How does a protein grip a surface where greasy side chains sit among charged ones? This mostly helical site on chorismate mutase from Agrobacterium vitis mixes methionine, proline and leucine with glutamates and arginines. A binder has to cover the nonpolar parts while leaving each charge either a partner or access to water.

The target sequence is: MPMTNMSDFRQRIDDIDRKIIELLSERFTVVREVGLFKRQHGIPVMQPERVRSVLENRALQAEQAGLSPELVRQLWTLFIEEACRMEEAV

The starting binder, a 118-residue nanobody, is: QVQLVEYGGGSVQAGGYLRLSCVASGSISSIYLMGWYRQAPGKERELVASIFLLGFTSYADSVKGRFTISRDNAKNTVYLQMNSLKPEDTAVYYCAADTYSSPVSAYWGQGTQVTVSS

The predicted pose of the binder on its target:
Amino acid sequence: MPMTNMSDFRQRIDDIDRKIIELLSERFTVVREVGLFKRQHGIPVMQPERVRSVLENRALQAEQAGLSPELVRQLWTLFIEEACRMEEAV
Amino acid sequence: QVQLVEYGGGSVQAGGYLRLSCVASGSISSIYLMGWYRQAPGKERELVASIFLLGFTSYADSVKGRFTISRDNAKNTVYLQMNSLKPEDTAVYYCAADTYSSPVSAYWGQGTQVTVSS
């Protein structure tokens, strides 16, 4: 099977994107559990110092994986905002 | 390379209101979070309200229902509407911005004084 066409590439990306969505769903399931824990223990949802630390750690992981640290910081700002929203809503 | 300038501080009587604004300039495209902090004499600086890039807002318990944070992206300005002010709200209020391109620490404004007399 040496020949590859654009349809094959699109299918491979679609399959990976499906897995990414599944992993995000799993991540947000844990986030809801974190929200319940924070509520039970009186811990604030919004912790700017922790947000900064998370972004830096993900940027380091991105660099080691050959991904743009800047792209990964942007992605995680969106994930963190949604996580804060979910934690507040529990 | 972000500059923040606060406006709108002043003196009011208890029960009054003030509206603070914070104008951001410079390399602002990577700002993902802006917030208002306050520091009263002899106390540590505390987060009062924050707003994320997509509009999620958060408030300290002591100000919930009285303060509202909002943003005008066209003007690169964040506002803090402060209603039902109490003497305990007296503090220097600071605007802060967090960027994903410089994640070590926030950028800070110079602060604006809010004084609430009983």

Every structure and outcome here is computed from models of the interface, and none is measured. Numbering runs sequentially along each chain, without an antibody scheme.

At the start, the nanobody's CDR2 loop lies against the target's Met46 and the helix carrying Glu81, while CDR3 reaches the target's Arg52 and Arg73, with CDR1 and the framework adding contacts. A script picks the swaps, and each mutant is built on and compared with the best design so far, called the template.

The first mutant is Pro103Leu in CDR3, where the proline rests against the target's Arg73. Were the binder to take on this swap, the predicted result would be essentially no change in binding. The leucine keeps Arg73 and reaches the target's Leu55 and Glu56, while binder Leu33 picks up target Pro48. The added contact brings no clear benefit, and the template stays.

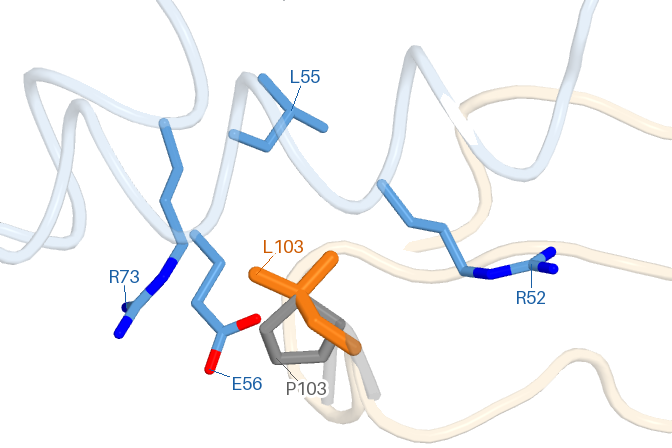
Pro103Leu, with the old side chain in gray, the new one in orange, and target Arg52, Leu55, Glu56 and Arg73 in blue. Throughout, dashed lines are the polar contacts of just the one model drawn; only those that persist from model to model count as bonds in the text.

Gly55Gln/Phe56Asp/Tyr100Val alters two loops. In CDR2, Gly55 and Phe56 make backbone hydrogen bonds to target Glu81, and Phe56 also lies across Glu81, Cys84, Arg85 and Glu88. CDR3's Tyr100 meets target Glu70, Arg73, Gln74 and Thr77. For this binder, the combination is predicted to hinder binding severely. No reliable bound arrangement emerges. Losing two rings and placing an acid near glutamates could both hurt, but the blame cannot be divided.

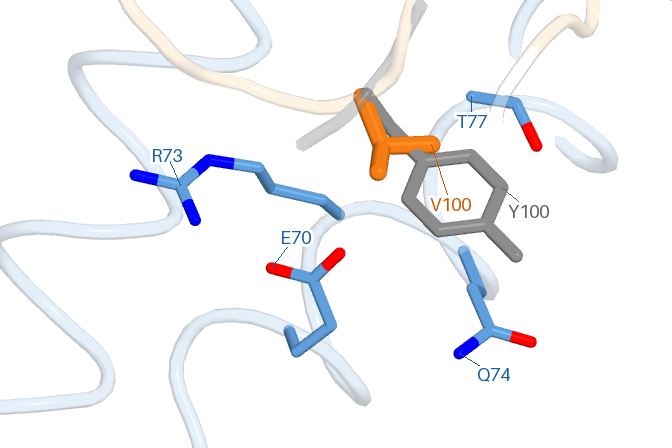
Tyr100Val, laid onto the template's pose, beside target Glu70, Arg73, Gln74 and Thr77.

In Leu54Gly/Pro103Leu/Val104Lys, the outgoing CDR2 leucine touches target Leu78 and Glu81, while in CDR3 the proline meets Arg73 and the valine grazes Arg52. The computed binding call is a gain, and this mutant becomes the template. Gly54 keeps the backbone hydrogen bond to Glu81, Leu103 settles against target Leu55 and Glu56, and Lys104 only brushes Arg52. Elsewhere, binder Ser58 gains a hydrogen bond to target Glu88 and Leu33 reaches Pro48, though binder Tyr32 and Tyr100 lose Val51 and Glu70, respectively. Since Pro103Leu alone is neutral, at least one companion swap seems to matter.

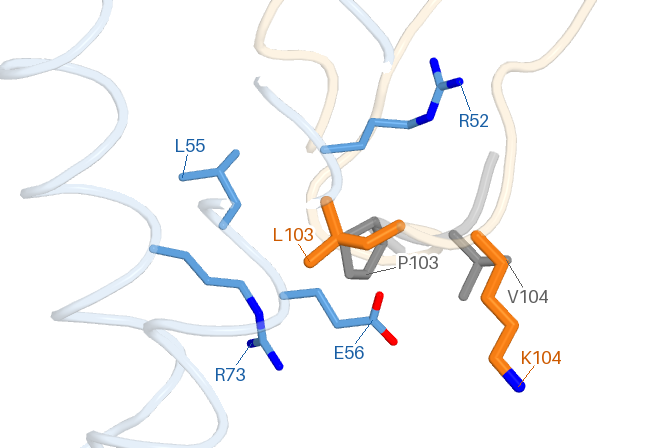
Pro103Leu and Val104Lys with target Arg52, Leu55, Glu56 and Arg73.

Ser50Arg replaces a CDR2 serine that just grazes the target's Met46. The computation gives much weaker binding, and the model cannot settle on a placement for the nanobody. A long, charged side chain probably finds neither room nor a partner beside the methionine.

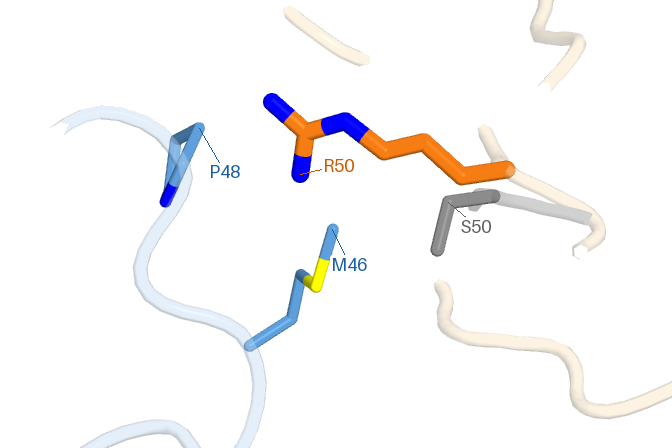
Ser50Arg near target Met46 and Pro48.

Ile28Thr changes a CDR1 residue with no consistent hold on the target. Evaluated for its effect on predicted binding, the swap comes out neutral and is not kept. Threonine makes no lasting contact either, which likely explains why the added polarity matters so little.

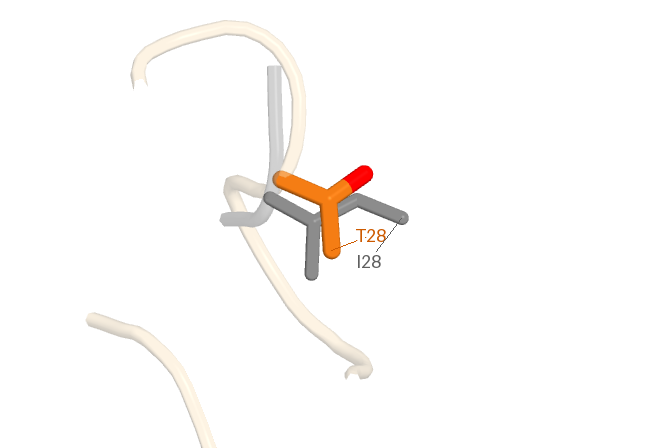
Ile28Thr, with no target residue close enough to be drawn.

Also in CDR1, Tyr32Arg replaces a ring that leans on the target's Leu55. Were the binder to adopt it, the expected result would be a large loss of binding. The complex has no dependable geometry. Arginine plausibly covers leucine poorly, and it may be repelled by the target's nearby Arg52 and Arg73.

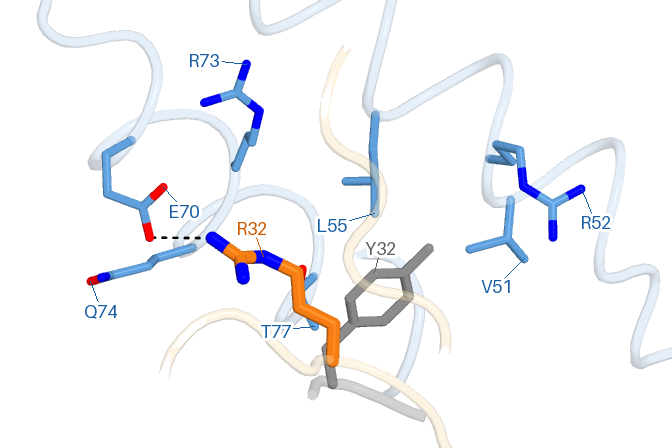
Tyr32Arg among target residues including Val51, Arg52, Leu55, Arg73 and Thr77.

Next door, Leu33Trp changes a side chain that sits against target Met46 and Pro48. In the model, this swap hinders binding. Tryptophan touches the same pair, but the binder's framework Leu47 loses Met46 and its Ser58 loses the hydrogen bond to Glu88. The bigger ring seems to unsettle its neighbors without finding new partners.

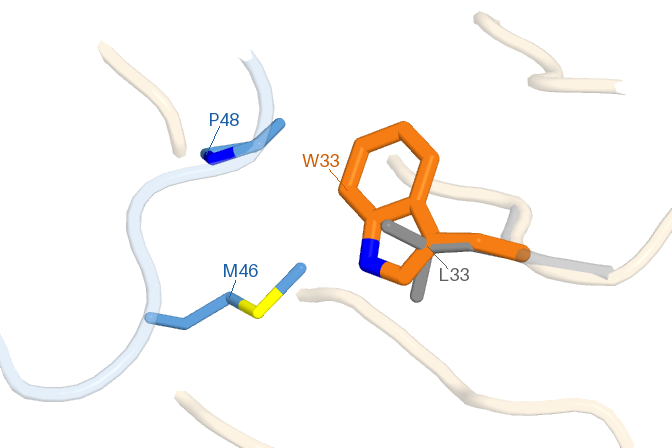
Leu33Trp beside target Met46 and Pro48.

Leu103Pro restores the original CDR3 residue, removing the leucine that meets target Leu55 and Glu56. The predicted binding call is a loss, so leucine stays. Proline holds on to Glu56 but misses Leu55, suggesting that this nonpolar contact is useful. The same two residues score alike in the starting design, so a side chain's value can depend on the swaps around it.

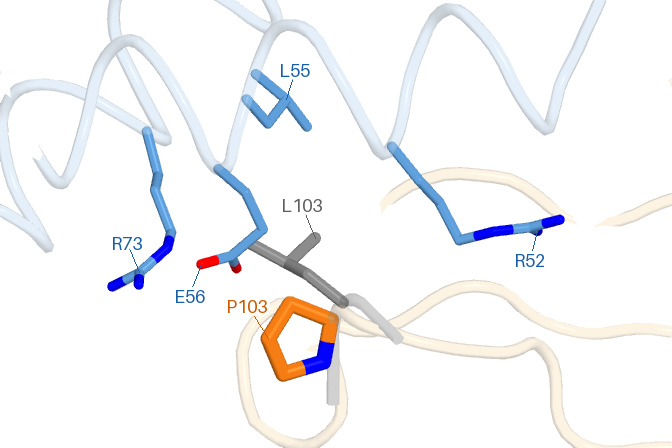
Leu103Pro with target Arg52, Leu55, Glu56 and Arg73.

Ser50Trp returns to the CDR2 serine at the edge of target Met46. The computed result is far weaker binding. Tryptophan does make fuller contact with Met46, and binder Tyr32 regains Val51, but Leu33 leaves target Pro48 and Asp98 sits less snugly against target Arg52. With both arginine and tryptophan faring badly here, size is the likely common problem.

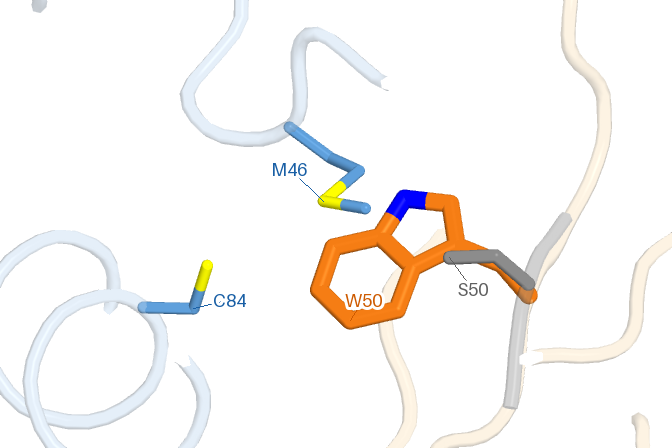
Ser50Trp near target Met46 and Cys84.

Phe52Tyr adds a hydroxyl to a CDR2 ring nestled among target Met46, Ile80, Glu81 and Cys84. Assessed for modelled binding, the swap is strongly unfavorable. Tyrosine loses Ile80 and Cys84, and despite some new contacts elsewhere, the hydrogen bonds from binder Ser58 to Glu88 and binder Tyr100 to Thr77 disappear. Burying a hydroxyl without a partner is costly, which may be why the interface shifts.

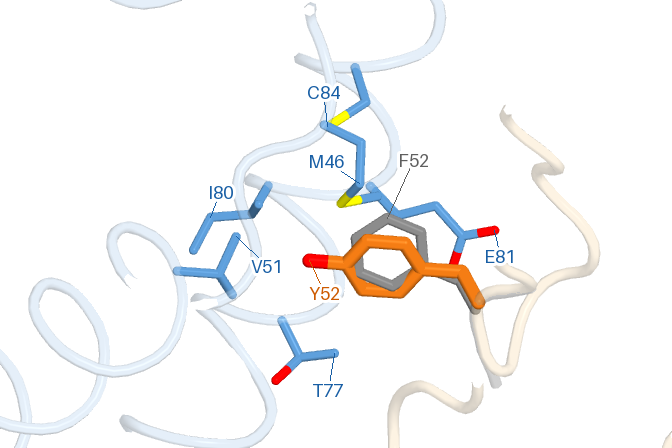
Phe52Tyr among target residues including Met46, Ile80, Glu81 and Cys84.

Ala106Pro alters a CDR3 residue in glancing contact with the target's Arg52. Were the binder to take it on, the predicted result would be an improvement in binding, and so it joins the template. Proline touches Arg52 just as lightly, so the contacts do not explain the gain. One possibility is that its restricted backbone steadies the loop.

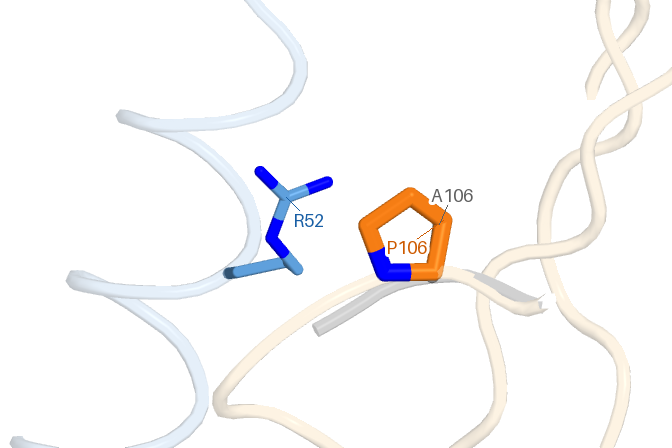
Ala106Pro beside target Arg52.

Tyr32Phe removes the hydroxyl from the CDR1 ring resting on target Leu55. For this binder, the swap is modelled as binding-neutral, and tyrosine stays. Phenylalanine keeps Leu55, while binder Leu103 adds contact with target Arg52. Set beside the arginine mutant, this suggests that the ring matters at position 32 and the hydroxyl is optional.

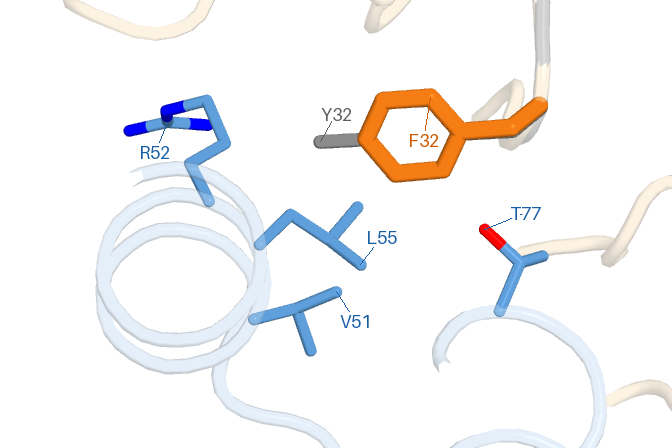
Tyr32Phe with target Val51, Arg52, Leu55 and Thr77.

Tyr100Trp enlarges a CDR3 ring that now touches target Leu55, Arg73 and Gln74 and hydrogen-bonds to Thr77. The computed binding call is a gain, making this the new template. Tryptophan gives up Leu55, keeps the rest and also presses against Thr77. Binder Tyr32 reaches Thr77 too, although Phe52 loses target Ile80 and Ser58 its bond to Glu88. The broader indole probably covers this helix better while still offering a hydrogen bond donor.

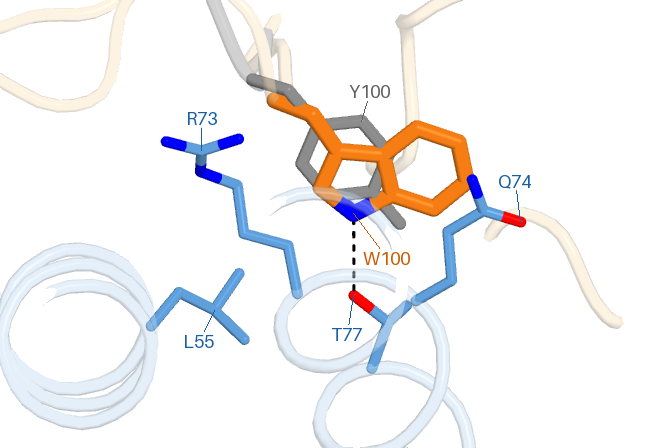
Tyr100Trp against target Leu55, Arg73, Gln74 and Thr77.

Ser101Glu puts a charge on the adjacent CDR3 position, where serine has no regular target partner. The calculation shows binding essentially unaltered, and the template stands. Glutamate finds no partner either, and presumably remains in water.

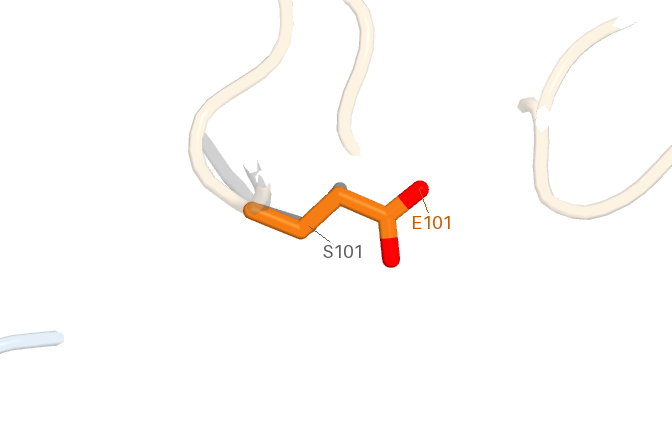
Ser101Glu, with no target residue near enough to show.

Gly54Arg/Phe56Tyr/Asp98Trp spans CDR2 and CDR3. Gly54 and Phe56 bond to target Glu81 through their backbones, Phe56 covers the helix from there to Glu88, and Asp98 forms a salt bridge with target Arg52. Evaluated together, the swaps are predicted to be highly unfavorable. Arg54 reaches target Leu78, Tyr56 trades Glu88 for a hydrogen bond to the backbone of Cys84, and Trp98 touches Pro48 and Arg52 without the salt bridge. Binder Leu103 also loses Leu55, Tyr32 loses Thr77, and Lys104 loses a salt bridge it makes to target Glu56 in the template. Disrupted CDR3 charge pairing is a plausible cause, though no swap is isolated.

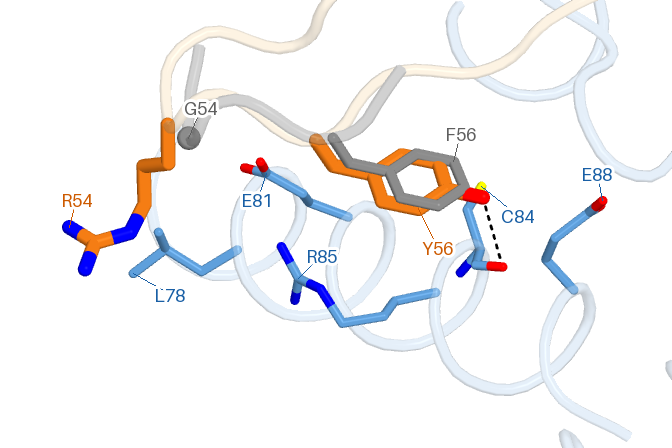
Gly54Arg and Phe56Tyr with target Leu78, Glu81, Cys84, Arg85 and Glu88.

Ser50Asp/Phe52Asn/Phe56Leu falls entirely within CDR2. Ser50 skims target Met46, Phe52 contacts Met46, Glu81 and Cys84, and Phe56 lies along that same Glu81 helix. The trio is expected to hinder binding greatly, and no trustworthy docked structure results. Removing both rings while adding polar groups near the methionine probably dismantles a nonpolar cluster, but each swap's share is unknown.

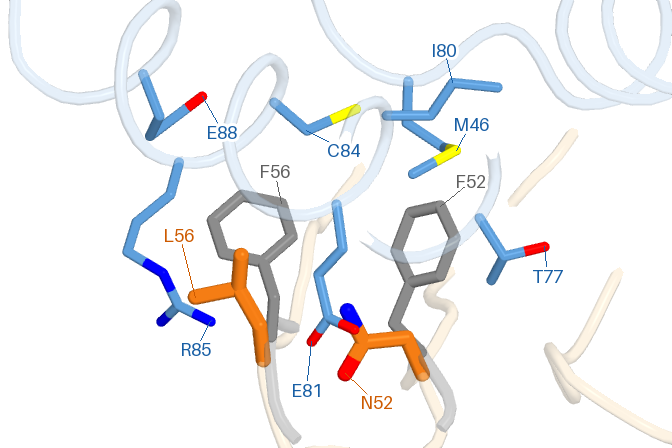
Phe52Asn and Phe56Leu, laid onto the template's pose, near target residues including Met46, Glu81, Cys84 and Glu88.

Ser58Leu replaces another CDR2 serine in contact with target Met46. The modelled binding call is no real change, so serine stays. Leucine keeps Met46 and adds target Val45, Cys84 and Glu88, while binder Phe52 regains Ile80 and Leu33 loses Pro48. There appears to be room here, yet filling it brings no evident advantage.

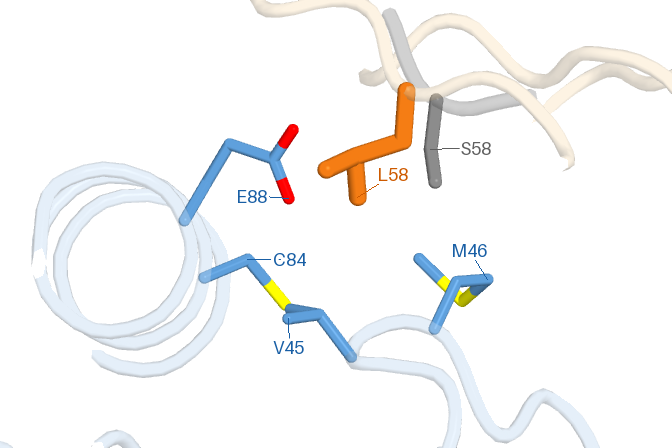
Ser58Leu among target Val45, Met46, Cys84 and Glu88.

The best design overall carries Leu54Gly/Tyr100Trp/Pro103Leu/Val104Lys/Ala106Pro. It is predicted to bind far better than the starting nanobody, with a confidently modelled interface.

Its sequence is: QVQLVEYGGGSVQAGGYLRLSCVASGSISSIYLMGWYRQAPGKERELVASIFLGGFTSYADSVKGRFTISRDNAKNTVYLQMNSLKPEDTAVYYCAADTWSSLKSPYWGQGTQVTVSS

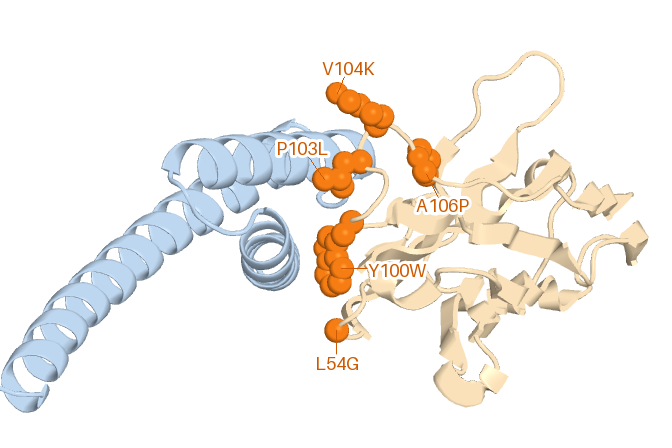
The final complex, with the target in pale blue, the binder in pale orange and side chains that differ from the start as orange spheres.

So what does this target want? Around its Met46, Pro48 and Cys84, the predictions favor a fitted nonpolar surface made from binder Leu33, Leu47, Phe52 and Phe56, with a small residue at position 50. The target's Glu81 takes backbone hydrogen bonds from binder positions 54 to 56, and glycine suffices at the first two.

Across the site, the models favor an aromatic ring at binder position 32 and leucine at 103 against target Leu55, tryptophan at 100 over target Arg73, Gln74 and Thr77, and proline at 106, perhaps for loop shape. The best design also pairs charges: binder Asp98 with target Arg52, Lys104 with Glu56, and framework Lys64 with Glu88.

The predictions argue against bulky residues at binder position 50, tryptophan at 33, a hydroxyl on the ring at 52, arginine at 32, and combinations that strip out interface rings or the Asp98 salt bridge. The swaps at 28, 58 and 101 make little difference. Extra contact alone is a poor guide here, and the models prefer side chains that fit while leaving the nonpolar cluster and charge pairs intact.